Designing a nanobody against a bacterial DUF4258 domain-containing protein

The binder covers a patch of the target where loops rich in arginine and aspartate lie beside strands bearing valine, leucine and histidine. The surface thus mixes both kinds of charge with hydrophobic side chains.

Target sequence: MHSHRFDRPIRITAHARNRMIERGIDEILLQDLIETGEVRHKDDRRLWIAKCYPQRNDNLVCAAAALESALVIKTLMHHFSWEKKP

Starting nanobody: QVKLEESGGGLVQAGGSLRLSCAASGSSFINFIMGWFRQAPGKEREFVADISSKDKSIYYADSVKGRFTIYRDNYKNTVYLQMNSLKPEDTAVYYCNALTIKTDKHYWGQGTQVTVSS

Modelled complex:
Amino acid sequence: MHSHRFDRPIRITAHARNRMIERGIDEILLQDLIETGEVRHKDDRRLWIAKCYPQRNDNLVCAAAALESALVIKTLMHHFSWEKKP
Amino acid sequence: QVKLEESGGGLVQAGGSLRLSCAASGSSFINFIMGWFRQAPGKEREFVADISSKDKSIYYADSVKGRFTIYRDNYKNTVYLQMNSLKPEDTAVYYCNALTIKTDKHYWGQGTQVTVSS
Repeated sequence: MHSHRFDRPIRITAHARNRMIERGIDEILLQDLIETGEVRHKDDRRLWIAKCYPQRNDNLVCAAAALESALVIKTLMHHFSWEKKP
Repeated sequence: QVKLEESGGGLVQAGGSLRLSCAASGSSFINFIMGWFRQAPGKEREFVADISSKDKSIYYADSVKGRFTIYRDNYKNTVYLQMNSLKPEDTAVYYCNALTIKTDKHYWGQGTQVTVSS
């Protein structure tokens, strides 16, 4: 997998692959999420990418990622909201 | 808007060294992750190295670790790539890249040719 948005290979951790299986997220959806989702940075390297998929009932779908020599997908979340509660 | 101007490319024999420079203008340099990518003929553009703005973190492609060094001078708004122990497989057009983390937008330089003869 490769990201044109970040000009890097996409590397998926074992943890993130387990979350993808659990949440019905395949590589096609993940690729679309990475290339077209809304990005917000926690810092220079850490970021979230989220998108709504109207056919799903567990929106938003969000990847937590690190920008390294690859784009490293650390985990996948569902029922994600940009507004986090304390 | 950011303008990136690369320099320092050229022809060098294997084992030699070059230093690439990329001067940025038109926007605040301090807010960018600065990096270098390269593209050899018939290949996709590949990541070489980058350096963040705030925490100064640096990443290298495995193929260049130990031979290339990236560094930035925020006073001069310039990023450098010191390339040592050059090999023919390092032959490519090298592109400077600035990534703004606020809008997730990349800016690209025109490229500078590096040719390493055997």

Numbering runs sequentially along each chain rather than following an antibody scheme, and every swap is in the binder. All structures here, and every gain, loss or tie, come from computation rather than measurement.

At the start, the binder's CDR2 lies against the target's D44 and R45, with binder D50 forming salt bridges to target R8 and R45. CDR3 reaches the target's R5, F6, V39 and H41, while framework aromatics rest on its D7, R8 and S69. This design is the first running best.

1. What does I58A+I101L do? It is predicted to leave stability about the same, so the running best stands. Position 58 in CDR2 only grazes target R45, whether as isoleucine or alanine. In CDR3, L101 keeps isoleucine's contacts with target H41 and D44 and adds a backbone hydrogen bond to H41, with no evident net benefit.

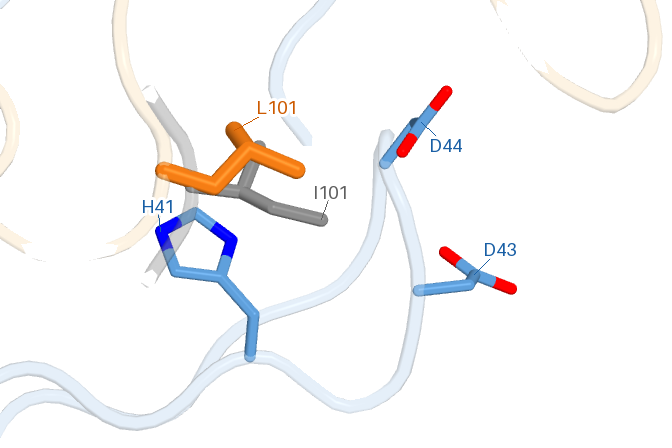
I101L beside target H41, D43 and D44, with the old side chain gray, the new one orange and the target's residues blue. Only one of the repeated predictions is pictured each time, with dashes for its possible hydrogen bonds; a bond that most other predictions lack is treated as absent in the text.

2. How does K54Y+I58M fare? The pair is predicted to destabilize the complex greatly and is dropped. In CDR2, K54 had hydrogen-bonded through its backbone to target D44, while I58 scarcely met the target. The variant has no reliable pose, so whether the bulky tyrosine or the methionine disturbs the loop remains open.

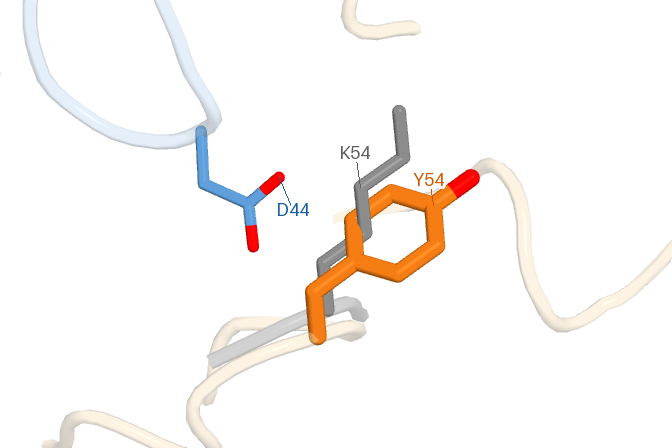
K54Y next to target D44.

3. What happens with S57W+I101L? A large destabilization is predicted, with no trustworthy pose, and neither swap is kept. S57 in CDR2 had held target R45 through both backbone and side-chain hydrogen bonds. Since L101 was tolerated in the first variant, suspicion falls on tryptophan, which lacks serine's hydroxyl and may be too large for the site.

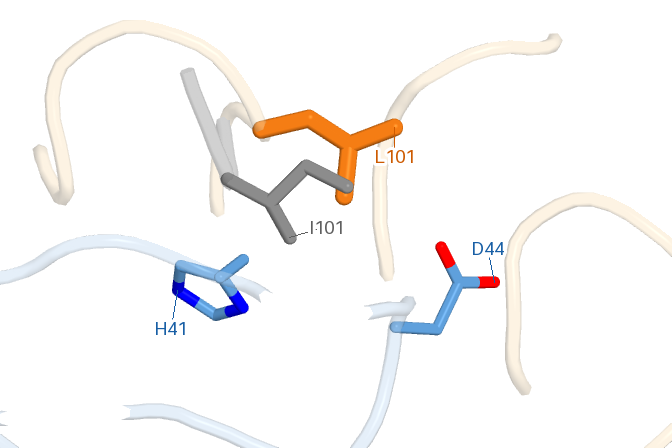
I101L near target H41 and D44, with the variant laid onto the earlier design's pose.

4. What comes of F32L+D104G? This variant is predicted to destabilize the complex and is set aside. Position 32 in CDR1 makes no steady contact before or after. D104 in CDR3 had formed a salt bridge with target R5 and packed against F6 and V39. Glycine, with no side chain, gives all of this up and merely brushes target H41.

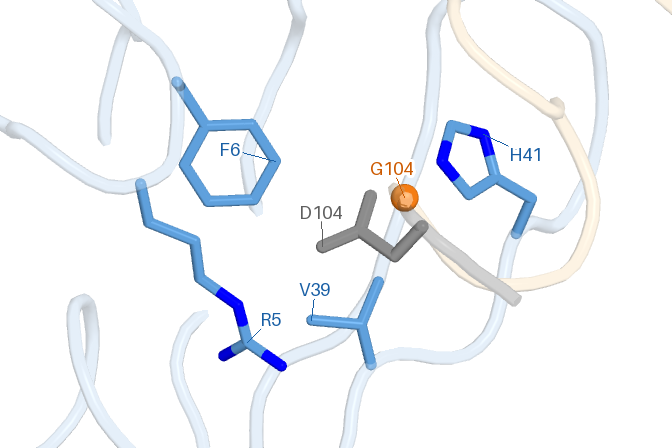
D104G among target R5, F6, V39 and H41.

5. And F32L+D104V? It is predicted to stabilize the complex and becomes the running best, carrying both swaps forward. V104 gives up the salt bridge but packs against target R5, F6 and V39, while binder I33 loses touch with target D44. L32 still makes no steady contact. Only position 104 differs from the previous variant, so valine is clearly favored over glycine, probably because it covers a hydrophobic patch.

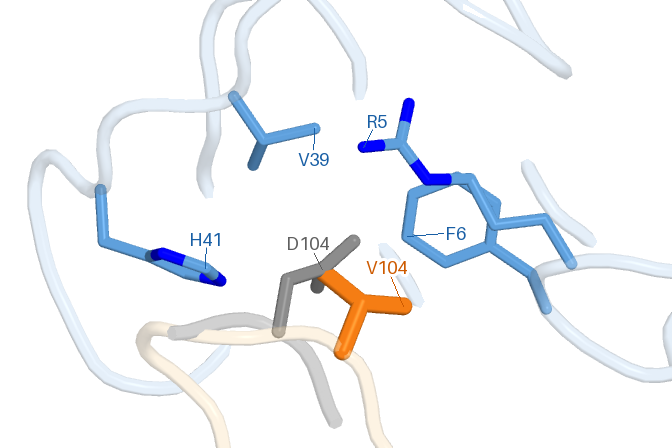
D104V among target R5, F6, V39 and H41.

6. What is the effect of S57A+Y59F? Removing these two CDR2 hydroxyls is predicted to destabilize the complex, so both stay. A57 keeps the backbone hydrogen bond to target R45 but loses the side-chain one, whereas F59 lies against target R45 and E68 as tyrosine did. Binder I33 regains target D44, but binder S53 loses its backbone bond to it. The missing hydrogen bonds are a plausible cause, though the swaps cannot be separated.

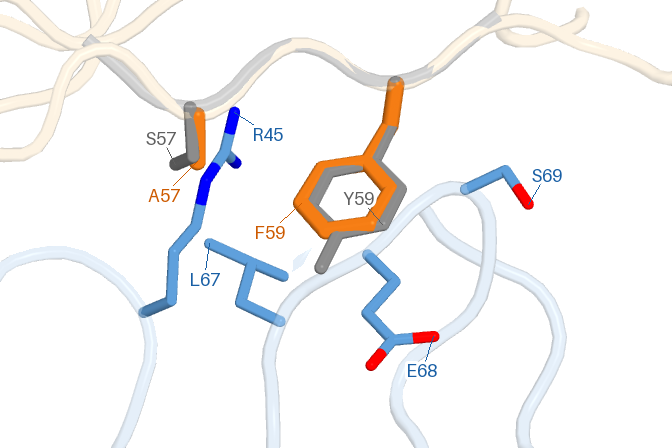
Y59F and S57A by target R45, L67, E68 and S69.

7. Where does K54P+Y59D lead? It is predicted to destabilize the complex severely, leaving no dependable pose, and is discarded. K54 had packed against target D44 and bonded to it through the backbone, and proline has no backbone NH to donate. Aspartate at 59 removes the ring that lay on target R45 and E68 and would put negative charge near that glutamate. Either could be responsible.

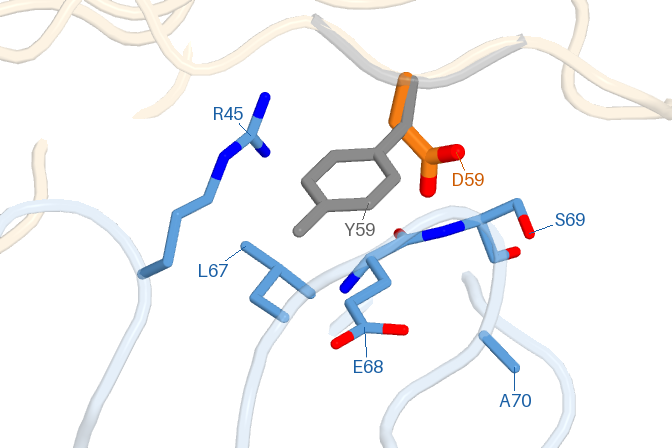
Y59D near target R45, L67, E68 and S69, with the variant laid onto the earlier design's pose.

8. How does the complex respond to S53D+S57Q? The prediction is a large destabilization, and the running best is unchanged. S53's backbone hydrogen bond to target D44 disappears, and D53 hardly reaches that residue. Q57 keeps the backbone bond to target R45 but replaces serine's side-chain bond with packing. CDR2 thus loses a hydrogen bond to each of these target residues, which may explain the result.

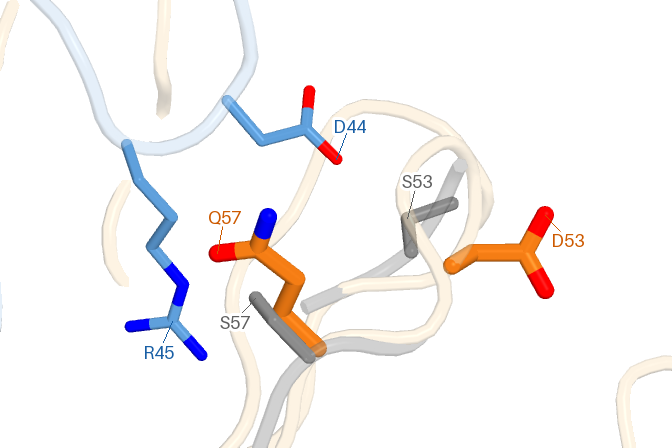
S57Q and S53D beside target D44 and R45.

9. What does N31G+L99F bring? The pair is predicted to stabilize the complex, and both swaps join the running best. Position 31 in CDR1 has no steady contact either way. In CDR3, L99 only skimmed target L67, whereas F99 packs against both F6 and L67. Nearby, binder I101 shifts from target D44 to R45 and L47, and binder I33 meets target R45. The binder's S52 loses a hydrogen bond to target D44, and its W108 leaves target D7. The larger ring probably fills hydrophobic space, although G31 may also contribute.

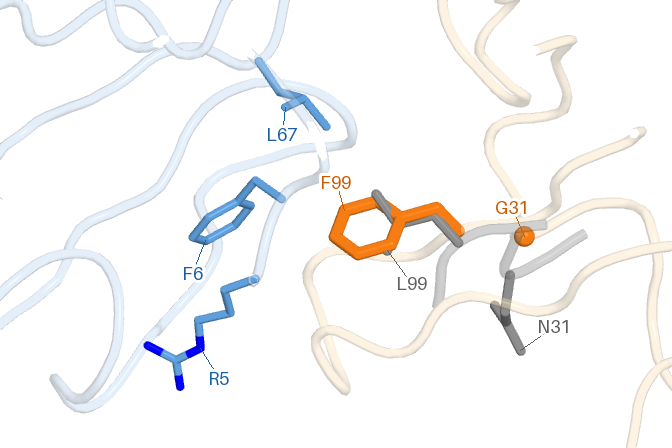
L99F and N31G, drawn with target R5, F6 and L67.

10. What follows from D50E+K54N? This variant is predicted to destabilize the complex sharply and is not kept. No reliable pose emerges. D50 had bridged target R8 and R45, and glutamate keeps the charge but extends it by one carbon, perhaps too far for both arginines. Asparagine also replaces the lysine that rested on target D44, so the loss cannot be pinned on position 50.

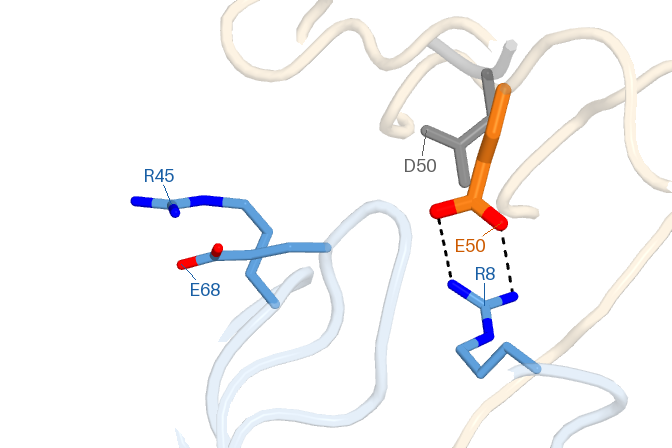
D50E with target R8, R45 and E68.

11. How does S53L+F99R turn out? Stability is predicted to fall steeply, and both swaps are dropped. L53 loses serine's backbone bond to target D44. R99 still packs against target F6 and L67, but brings a positive charge close to target R8, where repulsion is likely. Binder I101 lets go of target R45 and L47, and binder K102 of target H41. Regained contacts, binder S52 with target D44 and binder W108 with target D7, evidently do not compensate.

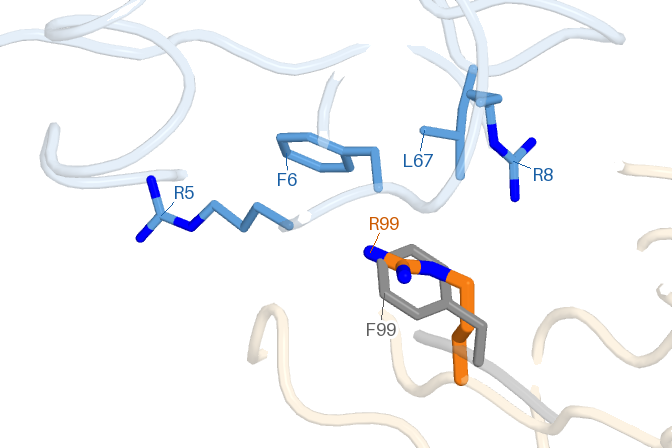
F99R among target R5, F6, R8 and L67.

12. What about I51V+S52D? The predicted effect is neutral, so the running best stays. Position 51 in CDR2 only grazes target R45 in either form. D52 packs against target D44 as serine did, now with like charges close together. Around that same target residue, binder D55 moves away, S53 gains a hydrogen bond, K54 loses one and I33 makes contact, while binder W108 returns to target D7. These exchanges may roughly cancel.

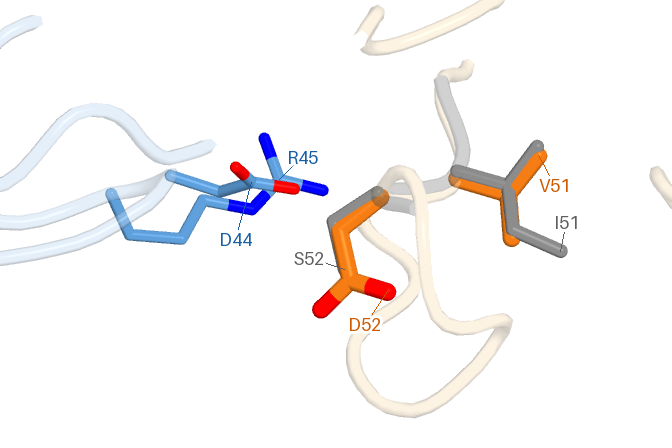
S52D and I51V beside target D44 and R45.

13. What does D50N+Y59N do to the complex? It is predicted to destabilize it greatly, with no credible pose, and is left behind. Asparagine at 50 has nearly aspartate's shape but no charge for salt bridges with target R8 and R45. At 59 it cannot match the broad ring that covered target R45, E68 and S69. Both swaps remove a partner of target R45, and their shares are unknown.

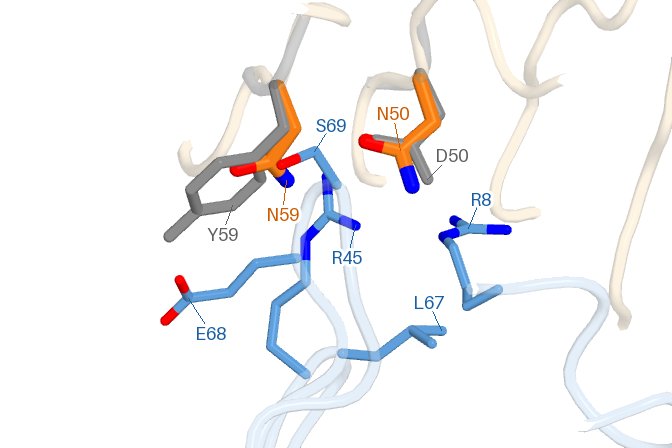
Y59N and D50N near target R8, R45, E68 and S69, with the variant laid onto the earlier design's pose.

14. What is the result of I33T+F99S? A major destabilization is predicted, and the running best holds. I33 in CDR1 had packed against target R45, and F99 against target F6 and L67. Both become smaller and more polar, which would be expected to strip away hydrophobic contact, but the pose is too uncertain to show it.

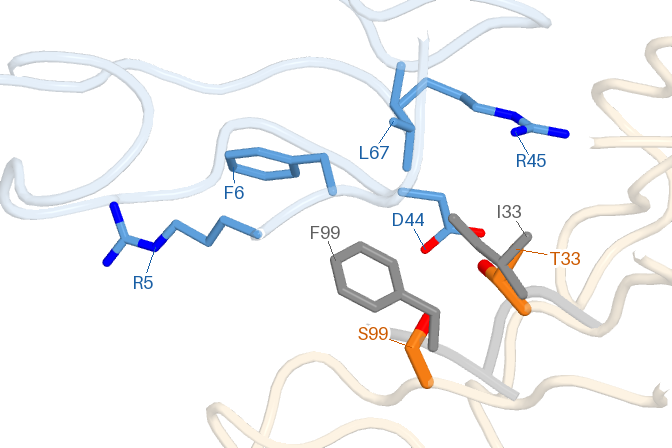
F99S and I33T near target F6, D44, R45 and L67, with the variant laid onto the earlier design's pose.

15. How does I33F+Y59K compare? It is predicted to destabilize the complex and is not adopted. F33 reaches further than isoleucine, adding target D44 and L67 to R45. K59 keeps target R45 and E68 but loses S69. Binder S52 gains a hydrogen bond to target D44, while binder I101 leaves target R45 and binder K102 leaves target H41. The new ring may displace CDR3, or a flexible lysine may replace tyrosine poorly.

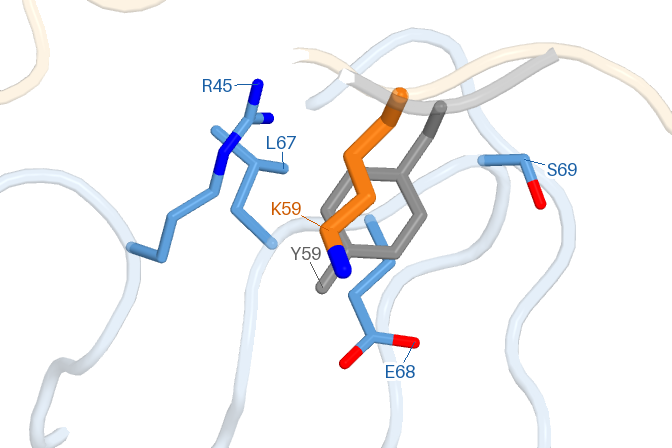
Y59K by target R45, L67, E68 and S69.

16. What happens with D50Y+S52D? The swaps are predicted to destabilize the complex severely, no reliable pose is found, and neither is kept. S52 had rested on target D44, and aspartate there was tolerated alongside I51V. That points to Y50, which puts a bulky, uncharged ring where a carboxylate had paired with target R8 and R45.

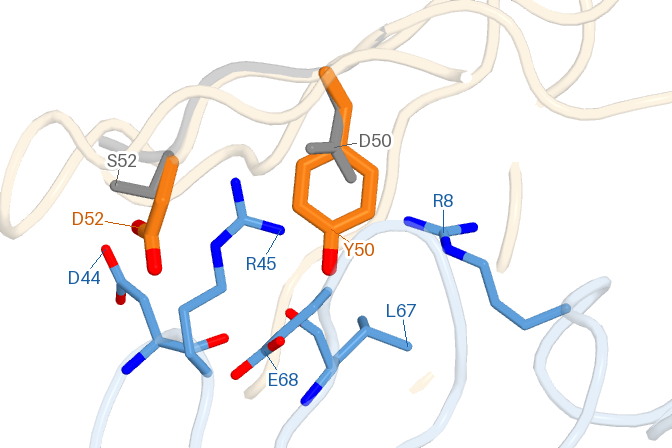
D50Y and S52D near target R8, D44 and R45, with the variant laid onto the earlier design's pose.

The overall best design carries N31G+F32L+L99F+D104V. It is predicted to form a far more stable complex than the starting nanobody, and its interface is modelled with confidence.

Final nanobody: QVKLEESGGGLVQAGGSLRLSCAASGSSFIGLIMGWFRQAPGKEREFVADISSKDKSIYYADSVKGRFTIYRDNYKNTVYLQMNSLKPEDTAVYYCNAFTIKTVKHYWGQGTQVTVSS

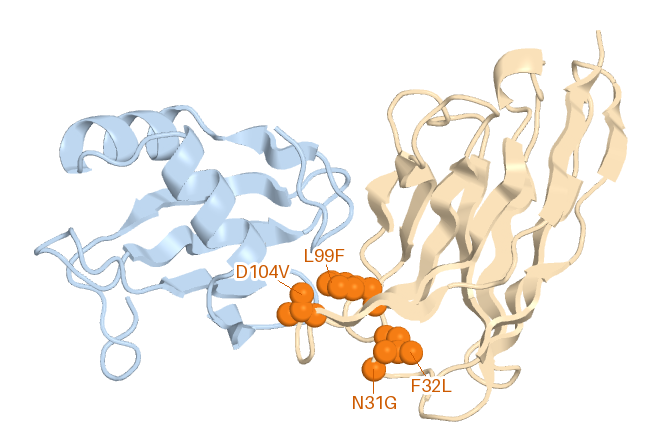
The whole final complex, with the target pale blue, the binder pale orange and the side chains that differ from the start as orange spheres.

On this target, the predictions favor hydrophobic CDR3 side chains beside a polar CDR2. The preferred binder has an aromatic ring at 99 against target F6 and L67, valine at 104 against target R5, F6 and V39, and an aliphatic residue at 101 near target H41 and L47. In CDR2 it keeps D50 between target R8 and R45, S53 and K54 with their backbone bonds to target D44, a small hydroxyl-bearing S57 on target R45, and Y59 across target R45, E68 and S69. Binder I33 also rests on target R45. The framework supports this, with binder F37 and the binder's own R45 on target D7, and binder F47 on target R8 and S69.

The predictions disfavor glycine at 104, and variants with a small polar or positive residue at 99. Every variant that altered binder 33, 50, 53, 54, 57 or 59 also fared worse, though swaps came in pairs, so individual blame is an inference. Binder positions 51, 52 and 58 tolerated some change without a predicted gain.